# A nanobody against an Evansella replication-relaxation family protein

The surface this nanobody covers lies near the C-terminal end of its target, where a lysine-rich loop leads into a β-strand and then a short helix. The target is a replication-relaxation family protein from Evansella, possibly a single domain of it.

Target sequence: MIHRDKQIIKAVEKFRCLERYHIERMFFNHCQRPQNNANISLKRLRDRGYLVKAPSRMPYVYIPKSNTSIKRNSNKIDHFLAIADTFIDLAQPKTFDIEPRFNADVRPDIWVVFRNSPFYFEVQRTVYSQKVMQKKIDLYEEFYKSGEWQSFKWQPKNKKVFPYVILLSDCKYDLKTKNVKVFQFKSVHDILITLQTAK

Starting nanobody: QVQLQESGGGLVQAGGSLRLSCAASGSISGILFMGWYRQAPGKEREQVAGIFSDGGTNYADSVKGRFTISRDNDTVYLQMNSLKPEDTAVYYCAALVESKSSRLTLYLYWGQGTQVTVSS

The predicted pose of the binder on its target:
């Protein structure tokens, strides 16, 4: 097994599932025939039993043999594909944690460092009510108040930083927060063209 | 419930000047950022200039020294000098607006755009 094959397997494990598009962008983007090379590698990894495909999906969705828990859960697959899309759209940031876990009850979809700033992302694919979205944001406020985030290794030594919350959604919500700063965008492209530093 | 209305577009000869305005109206509790963007046919929308509530500005390299962004309350201006044919585009205003319920939650709004055409 070549080094790139091991990296592909680990990426599919990290993201829970990926399409050829994501593999192509992550590992073959600089190749002369990136789609062809990705297809060859993915076929080999399936034939050797490292990856499986989700049933009845086009384009193919690859799932790691080591964890097939989402294989038949179309909503979870679409959720993780949206997270993978966000990773690609952010230009594959070096620090990108999927569904980070805390002692607090908050469950961000992503923790990422982007343009030297930490962010939590809520990647919404389904329409939530105002009440449901407000409850999600209330969990970030509880997390803020808990202080748990102040001890993370990425924190600067002097003034501790609570990450901004990015809500990726087609819906606009009128959210109440006391401490947590929330930005609402329809797409990562809108983030890239609007959140530039003055310096 | 926020509307952005651009004005000041039009046809101008190369070397000329235009001043774009964008007024934000509606239920506005505050605006963190306003900016100008442009999109030429067949191209992606790009940032031209932006201004934050603290007065910080940024500019695309292609317009530095020729364009100046300024802001007065909820209105943003783009002074465009020494216009070139490659500045021809639809110019859009955008704003990050504080929500009614909290100054800490922000939405991105877009205007409908104004055409700028620079003839050679």
């Amino acid at each position: 097994m070549i080094h790139r094959d091991k990296q592909i397997i680990k990426a599919v494990e990290k993201f829970r599932c990926l399409e050829r598009y994501h593999i192509e962008r992550m590992f073959f983007n600089h190749c002369q025939r990136p789609q062809n090379n990705a297809n060859i590698s993915l076929k080999r990894l399936r034939d050797r039993g490292y990856l499986v495909k989700a049933p009845s999906r086009m384009p193919y969705v690859y799932i790691p043999k080591s964890n097939t828990s989402i294989k038949r859960n179309s909503n979870k697959i679409d959720h993780f594909l949206a997270i993978a899309d966000t990773f690609i759209d952010l230009a594959q940031p070096k620090t990108f944690d999927i569904e980070p876990r805390f002692n607090a009850d908050v469950r961000p979809d992503i923790w990422v460092v982007f343009r030297n700033s930490p962010f939590y992302f809520e990647v919404q694919r389904t329409v939530y009510s105002q009440k449901v979205m407000q409850k999600k944001i209330d969990l970030y406020e509880e997390f803020y108040k808990s202080g748990e985030w102040q001890s993370f290794k990425w924190q600067p030594k002097n003034k501790k930083v609570f990450p901004y919350v990015i809500l990726l959604s087609d819906c606009k919500y009128d959210l109440k927060t006391k401490n947590v700063k929330v930005f609402q965008f329809k797409s990562v492209h809108d983030i890239l063209i609007t959140l530039q530093t003055a310096k | 419930q926020v509307q952005l209305q651009e004005s000041g577009g039009g046809l101008v000869q190369a070397g000329g000047s235009l001043r774009l305005s964008c007024a934000a109206s509606g239920s506005i509790s505050g605006i963190l950022f306003m900016g100008w963007y442009r999109q030429a046919p067949g191209k992606e929308r790009e940032q031209v200039a932006g201004i934050f509530s603290d007065g910080g500005t940024n500019y695309a390299d292609s317009v530095k020294g020729r364009f100046t962004i300024s802001r007065d309350n909820d209105t943003v201006y783009l002074q465009m000098n020494s216009l070139k044919p490659e500045d021809t585009a639809v110019y859009y205003c955008a704003a990050l607006v504080e929500s009614k319920s909290s100054r800490l939650t922000l939405y991105l709004y877009w205007g409908q755009g104004t055409q700028v055409t620079v003839s050679s």

Residues are numbered sequentially along each chain, without an antibody numbering scheme. All structures and outcomes here are computed, not measured. Each mutant is compared with the baseline, the best design so far. Every replacement is in the nanobody, and the residues it contacts belong to the target.

## 1. Phe33Trp

Phe33, in CDR1, only grazes the target's Thr194. With Phe33Trp, predicted binding comes out weaker than for the baseline.

The larger ring does rest against Thr194, but the nanobody's Tyr107 loses its hydrogen bonds to the backbone of Tyr173 and Asp174. The added bulk may shift CDR3, costing more than it gains.

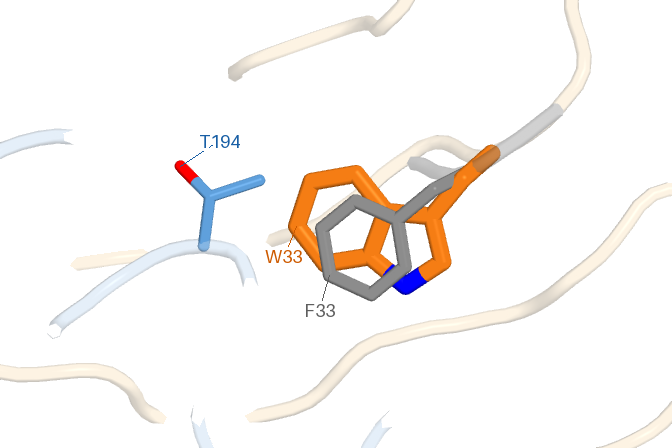
Phe33Trp beside Thr194, with the old side chain gray, the new one orange and target residues blue. Throughout, dashed lines are the polar contacts of just the one model drawn; a bond that most other predictions lack is treated as absent in the text.

## 2. Leu104Lys

Leu104, in CDR3, lies against the target's Lys178, Asn179 and Lys181 and forms a backbone hydrogen bond with Val182. The Leu104Lys mutant is predicted to bind far less avidly than the baseline.

No reliable bound arrangement emerges. Losing leucine's compact nonpolar surface may be the cause, perhaps aggravated by placing a positive charge among lysines.

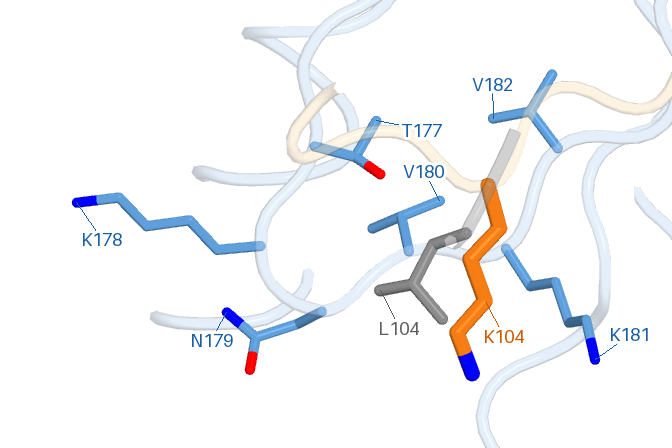
Leu104Lys, overlaid on the baseline pose, with target residues Thr177 to Val182.

## 3. Leu106Ala

Leu106, also in CDR3, touches the target's Lys181 and Phe183 while its backbone pairs with Val182 and Gln184. The predicted effect of Leu106Ala is to weaken binding greatly.

The mutant cannot be placed on the target with confidence. Alanine retains the backbone groups needed for pairing, so its methyl is probably too small to cover Phe183.

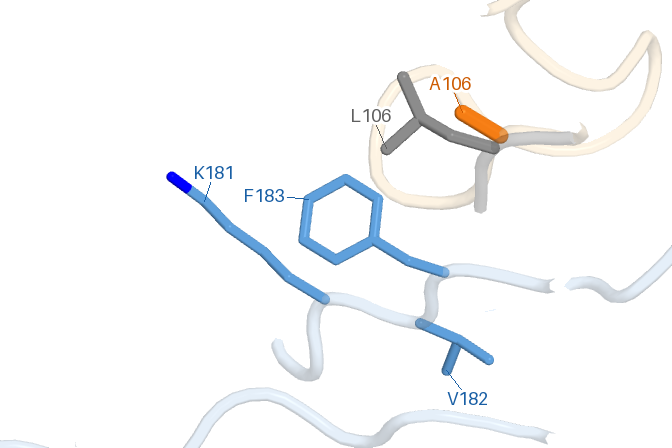
Leu106Ala with the target's Lys181, Val182 and Phe183.

## 4. Leu106Val

The same leucine, lying over Lys181 and Phe183, now becomes valine. In essence, Leu106Val boosts predicted binding, and this mutant becomes the baseline.

Valine keeps the Phe183 contact and the backbone bonds to Val182 and Gln184. The nanobody's Leu108 gains a hydrogen bond to Lys172, although some contacts with the target's loop disappear. Valine branches at its β-carbon and favors extended backbones, so it plausibly steadies the strand pairing while still covering the aromatic ring.

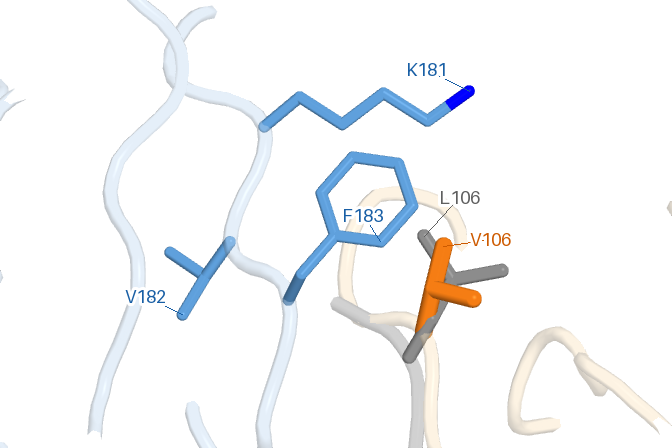
Leu106Val with the target's Lys181, Val182 and Phe183.

## 5. Phe52Tyr

In the baseline, Phe52 of CDR2 leans on the target's Thr197. The Phe52Tyr mutant probably binds much worse, according to the prediction.

Tyrosine donates a hydrogen bond to the backbone of Thr194 and touches Gln196. These contacts do not explain the loss, and they show that an added hydrogen bond need not improve a design.

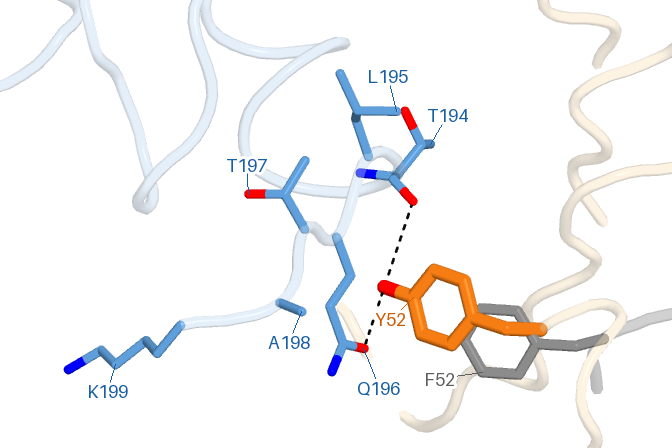
Phe52Tyr with target residues Thr194 to Lys199.

## 6. Leu104Gly

Leu104 now rests on the target's Lys178, Asn179 and Val180, still pairing with Val182. After Leu104Gly, the nanobody is expected to hold the target more loosely than the baseline does.

Glycine bonds to Thr177 through its backbone, but the packing and its Val182 pairing vanish. The nanobody's Ser101 and Leu108 also lose hydrogen bonds. With these neighbors, removing the side chain seems to let CDR3 settle less favorably.

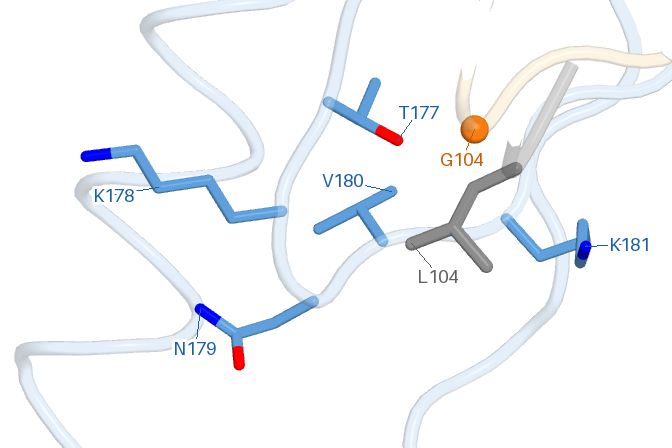
Leu104Gly with target residues Thr177 to Lys181.

## 7. Ser101Phe

Ser101, in CDR3, forms a hydrogen bond with the target's Asp174. With Ser101Phe, computed binding comes out far weaker than for the baseline.

The ring sits against Asp174 but cannot replace the hydroxyl's bond. Covering a carboxylate with a nonpolar group, without supplying a polar partner, is a likely source of the penalty.

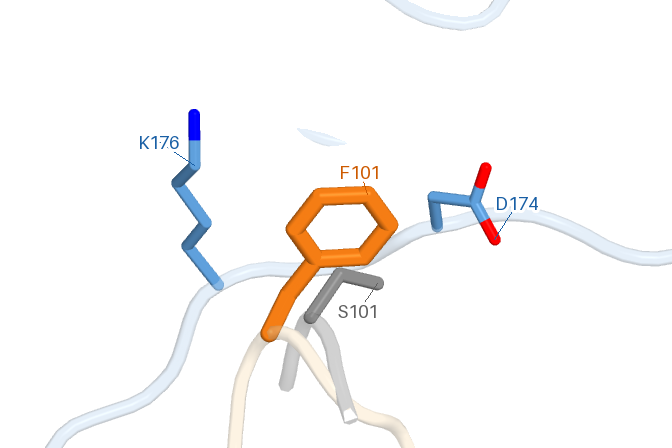
Ser101Phe with the target's Asp174 and Lys176.

## 8. Leu104Glu

Here an acidic residue replaces the leucine that contacts the target's Lys178, Asn179 and Val180. The Leu104Glu mutant is predicted to bind much less avidly than the baseline.

Glutamate forms a salt bridge with Lys181 and keeps the Val182 pairing, but gives up leucine's packing on the loop. Since both charges fare badly, nonpolar fit appears to matter more here than charge complementarity.

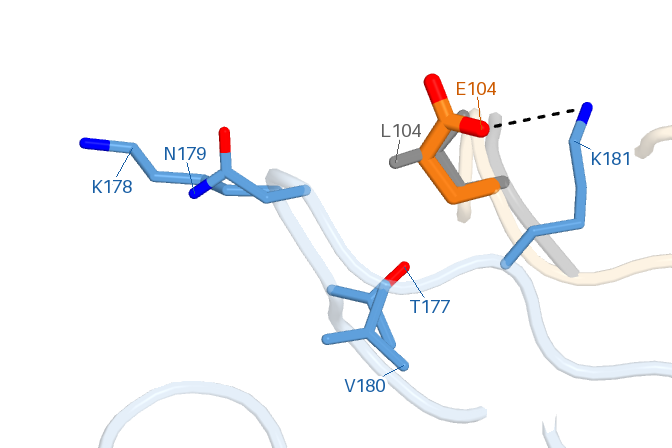
Leu104Glu with target residues Thr177 to Lys181.

## 9. Arg103Pro

Arg103, in CDR3, has no lasting contact with the target. The predicted effect of Arg103Pro is to strengthen binding, so it joins Val106 in the new baseline.

Proline makes no lasting contact either. The nanobody's framework residues Tyr37 and Trp110 gain contact with Thr194, while Leu108 loses its bond to Lys172. The benefit is presumably indirect: proline may stiffen the CDR3 turn, and it removes a positive charge near the target's lysines.

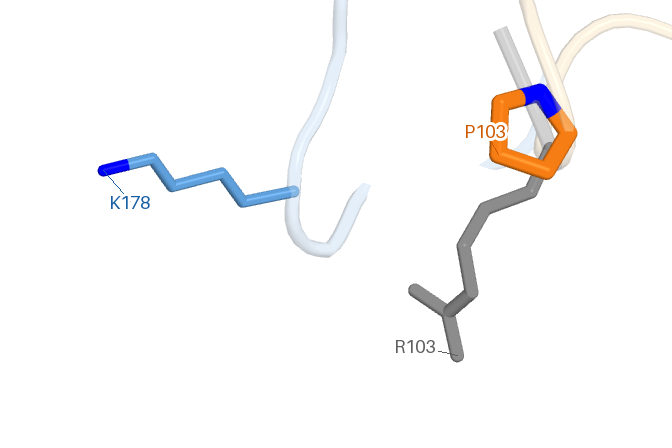
Arg103Pro near the target's Lys178.

## 10. Thr105Ala

Thr105, in CDR3, bonds to the backbone of the target's Leu175 and lies against Gln184. Put simply, Thr105Ala reduces predicted binding.

Alanine only brushes Leu175, Thr177 and Val182, and the framework contacts with Thr194 are lost. The position seems to need enough side chain to fill the space between the target's loop and strand.

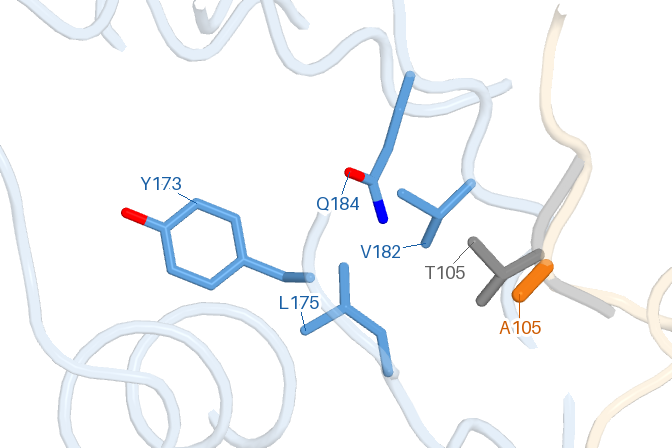
Thr105Ala with the target's Tyr173, Leu175, Val182 and Gln184.

## 11. Phe52Tyr + Ser99Leu + Leu104Gly + Val106Pro

In the baseline, Phe52 touches the target's Gln196, Ser99 has no steady partner, and Leu104 lies along Thr177 to Asn179. Val106 covers Phe183 and pairs with Val182 and Gln184. The combined mutant probably binds far worse, judging by the prediction.

Tyr52 touches Thr194, Leu99 grazes Lys172, and Gly104 retains the Val182 pairing. Pro106 has no amide hydrogen and loses its bond to Val182. That gap could be damaging, but Phe52Tyr and Leu104Gly each fare poorly alone, so the blame cannot be assigned.

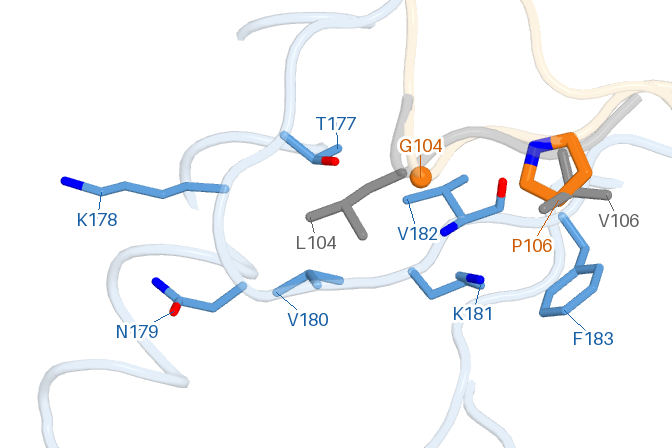
Leu104Gly and Val106Pro with target residues Thr177 to Phe183.

## 12. Glu98Asn + Ser102Arg + Thr105Ile + Tyr107Lys

These CDR3 residues all contact the target. Glu98 forms a salt bridge with Lys181, Ser102 bonds to Asp174 and Leu175, Thr105 meets Leu175 and Gln184, and Tyr107 touches Lys172, Tyr173 and Gln184. After these replacements, the nanobody is expected to hold on far more loosely than the baseline does.

No dependable complex is predicted. Removing an acid and adding two bases may repel the target's lysines, though no single replacement is isolated.

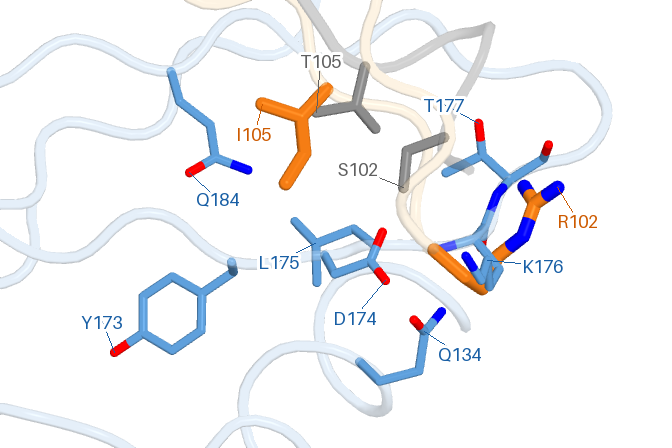
Ser102Arg and Thr105Ile, overlaid on the baseline pose, with the target's Tyr173 to Thr177 and Gln184.

## 13. Leu32Asn + Glu98Asp + Ser101Gln + Ser102Asp

Leu32, in CDR1, rests on the target's Phe183, and Glu98 pairs with Lys181. Both serines bond to Asp174 and to the neighboring loop residues. With these four replacements, predicted binding comes out far weaker than for the baseline.

The bound position is again uncertain. Possible causes include a polar residue against Phe183, a shorter reach toward Lys181, and repulsion between the nanobody's Asp102 and the target's Asp174.

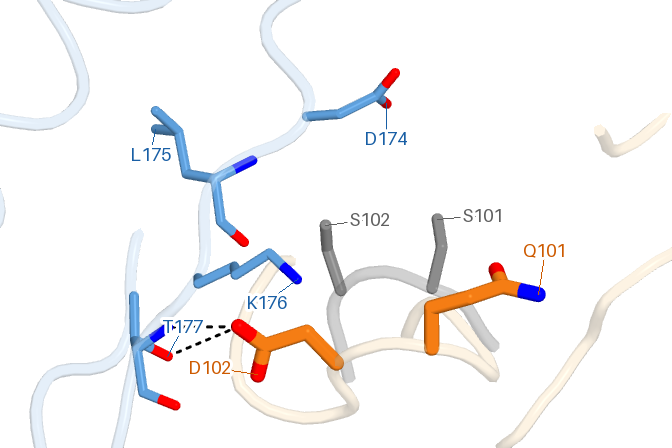
Ser102Asp and Ser101Gln with target residues Asp174 to Thr177.

## 14. Leu104Tyr

An aromatic ring replaces Leu104, which lies along the target's Thr177, Lys178 and Asn179. The Leu104Tyr mutant is predicted to bind far less avidly than the baseline.

Tyrosine touches Lys178, Val180 and Lys181 and preserves the Val182 pairing. However, the nanobody's Tyr37 and Trp110 lose Thr194, suggesting that the bulky ring shifts how the whole domain sits.

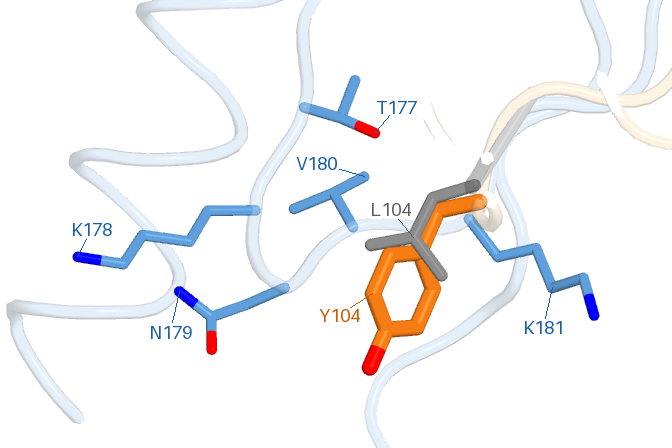
Leu104Tyr with target residues Thr177 to Lys181.

## 15. Phe52Ser

Phe52 leans on the target's Gln196. The predicted effect of Phe52Ser is to leave binding about as it is, and the baseline keeps phenylalanine.

Serine makes no steady contact, so the ring apparently contributes little. The earlier difficulty with tyrosine may therefore arise from accommodating its extra hydroxyl.

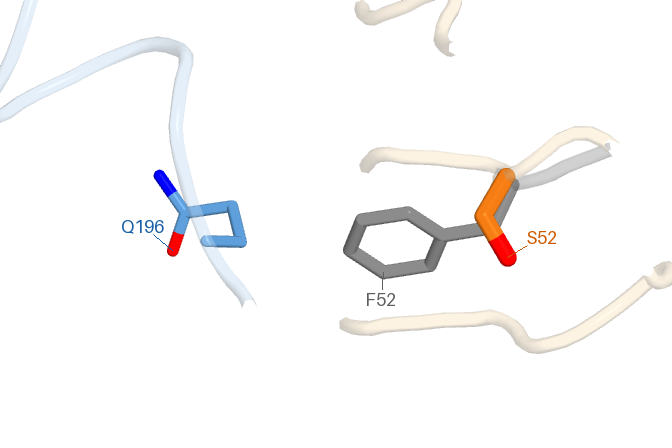
Phe52Ser near the target's Gln196.

## 16. Ser99Leu + Leu104Gly + Thr105Ile + Tyr107Ser

Ser99 has no steady partner, and Leu104 lies along the target's Thr177 to Asn179. Thr105 meets Leu175 and Gln184, while Tyr107 touches Lys172, Tyr173 and Gln184. Taken together, these replacements boost predicted binding, and all four enter the baseline.

Leu99 stays out of steady contact, and Gly104 keeps the Val182 pairing. Ile105 nestles against Leu175, Val182 and Gln184, while Ser107 touches Lys172 and bonds to Gln184. The nanobody's Pro103 now reaches Lys176 and hydrogen-bonds to Thr177 through its backbone.

Glycine may let the turn approach the target while isoleucine supplies nonpolar packing. Leu104Gly alone is unfavorable in an earlier baseline, so context seems important, and the credit belongs to the set.

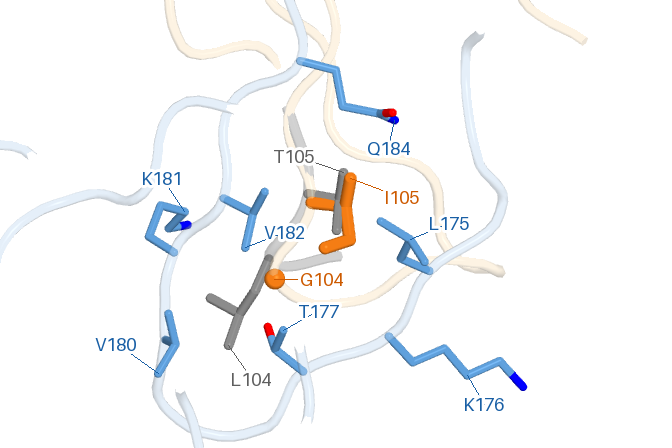
Leu104Gly and Thr105Ile with the target's Leu175 to Thr177, Val180 to Val182, and Gln184.

## 17. Ser107Lys

Ser107 touches the target's Lys172 and bonds to Gln184. The Ser107Lys mutant probably binds much worse, according to the prediction.

No trustworthy bound arrangement is found. Tyrosine and serine are both accommodated here, so repulsion from Lys172 is a likelier explanation than size.

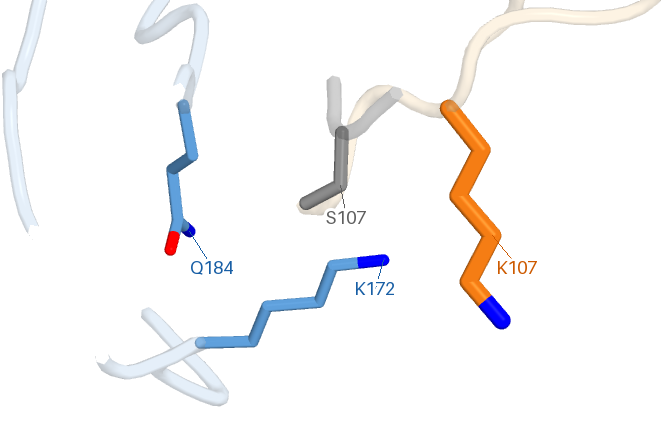
Ser107Lys with the target's Lys172 and Gln184.

## What the target wants from a binder

The best design overall is mutant 16, carrying Ser99Leu + Arg103Pro + Leu104Gly + Thr105Ile + Leu106Val + Tyr107Ser. Its interface is modelled with confidence, and its predicted binding is far better than that of the starting nanobody.

Final nanobody: QVQLQESGGGLVQAGGSLRLSCAASGSISGILFMGWYRQAPGKEREQVAGIFSDGGTNYADSVKGRFTISRDNDTVYLQMNSLKPEDTAVYYCAALVELKSSPGIVSLYWGQGTQVTVSS

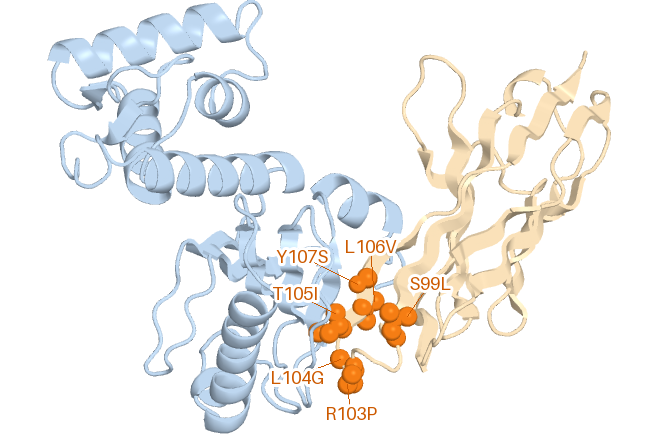
The final complex, with the target pale blue, the nanobody pale orange and side chains that differ from the start as orange spheres.

The predictions favor a CDR3 that pairs, through nanobody positions 104 and 106, with the backbone of the target's Val182 and Gln184. Position 106 does best with valine over Phe183, and position 105 appears to need more bulk than alanine, with isoleucine fitting against Leu175 and Val182. Proline is favored at 103. Position 104 prefers leucine among single replacements, with glycine succeeding only in combination.

Around this core, the favored design keeps serines at 101 and 102 beside the target's loop, Glu98 opposite Lys181, and an uncharged residue at 107. The nanobody's Leu32 and Leu96 cover the target's Phe183 and Phe185, while Tyr37, Leu108 and Trp110 meet the helix, although these five are not tested individually.

The predictions disfavor lysine at 104 or 107, glutamate or tyrosine at 104, alanine at 105 or 106, and phenylalanine at 101. Enlarging the aromatic residues at 33 and 52 is also unfavorable, even when it adds contacts.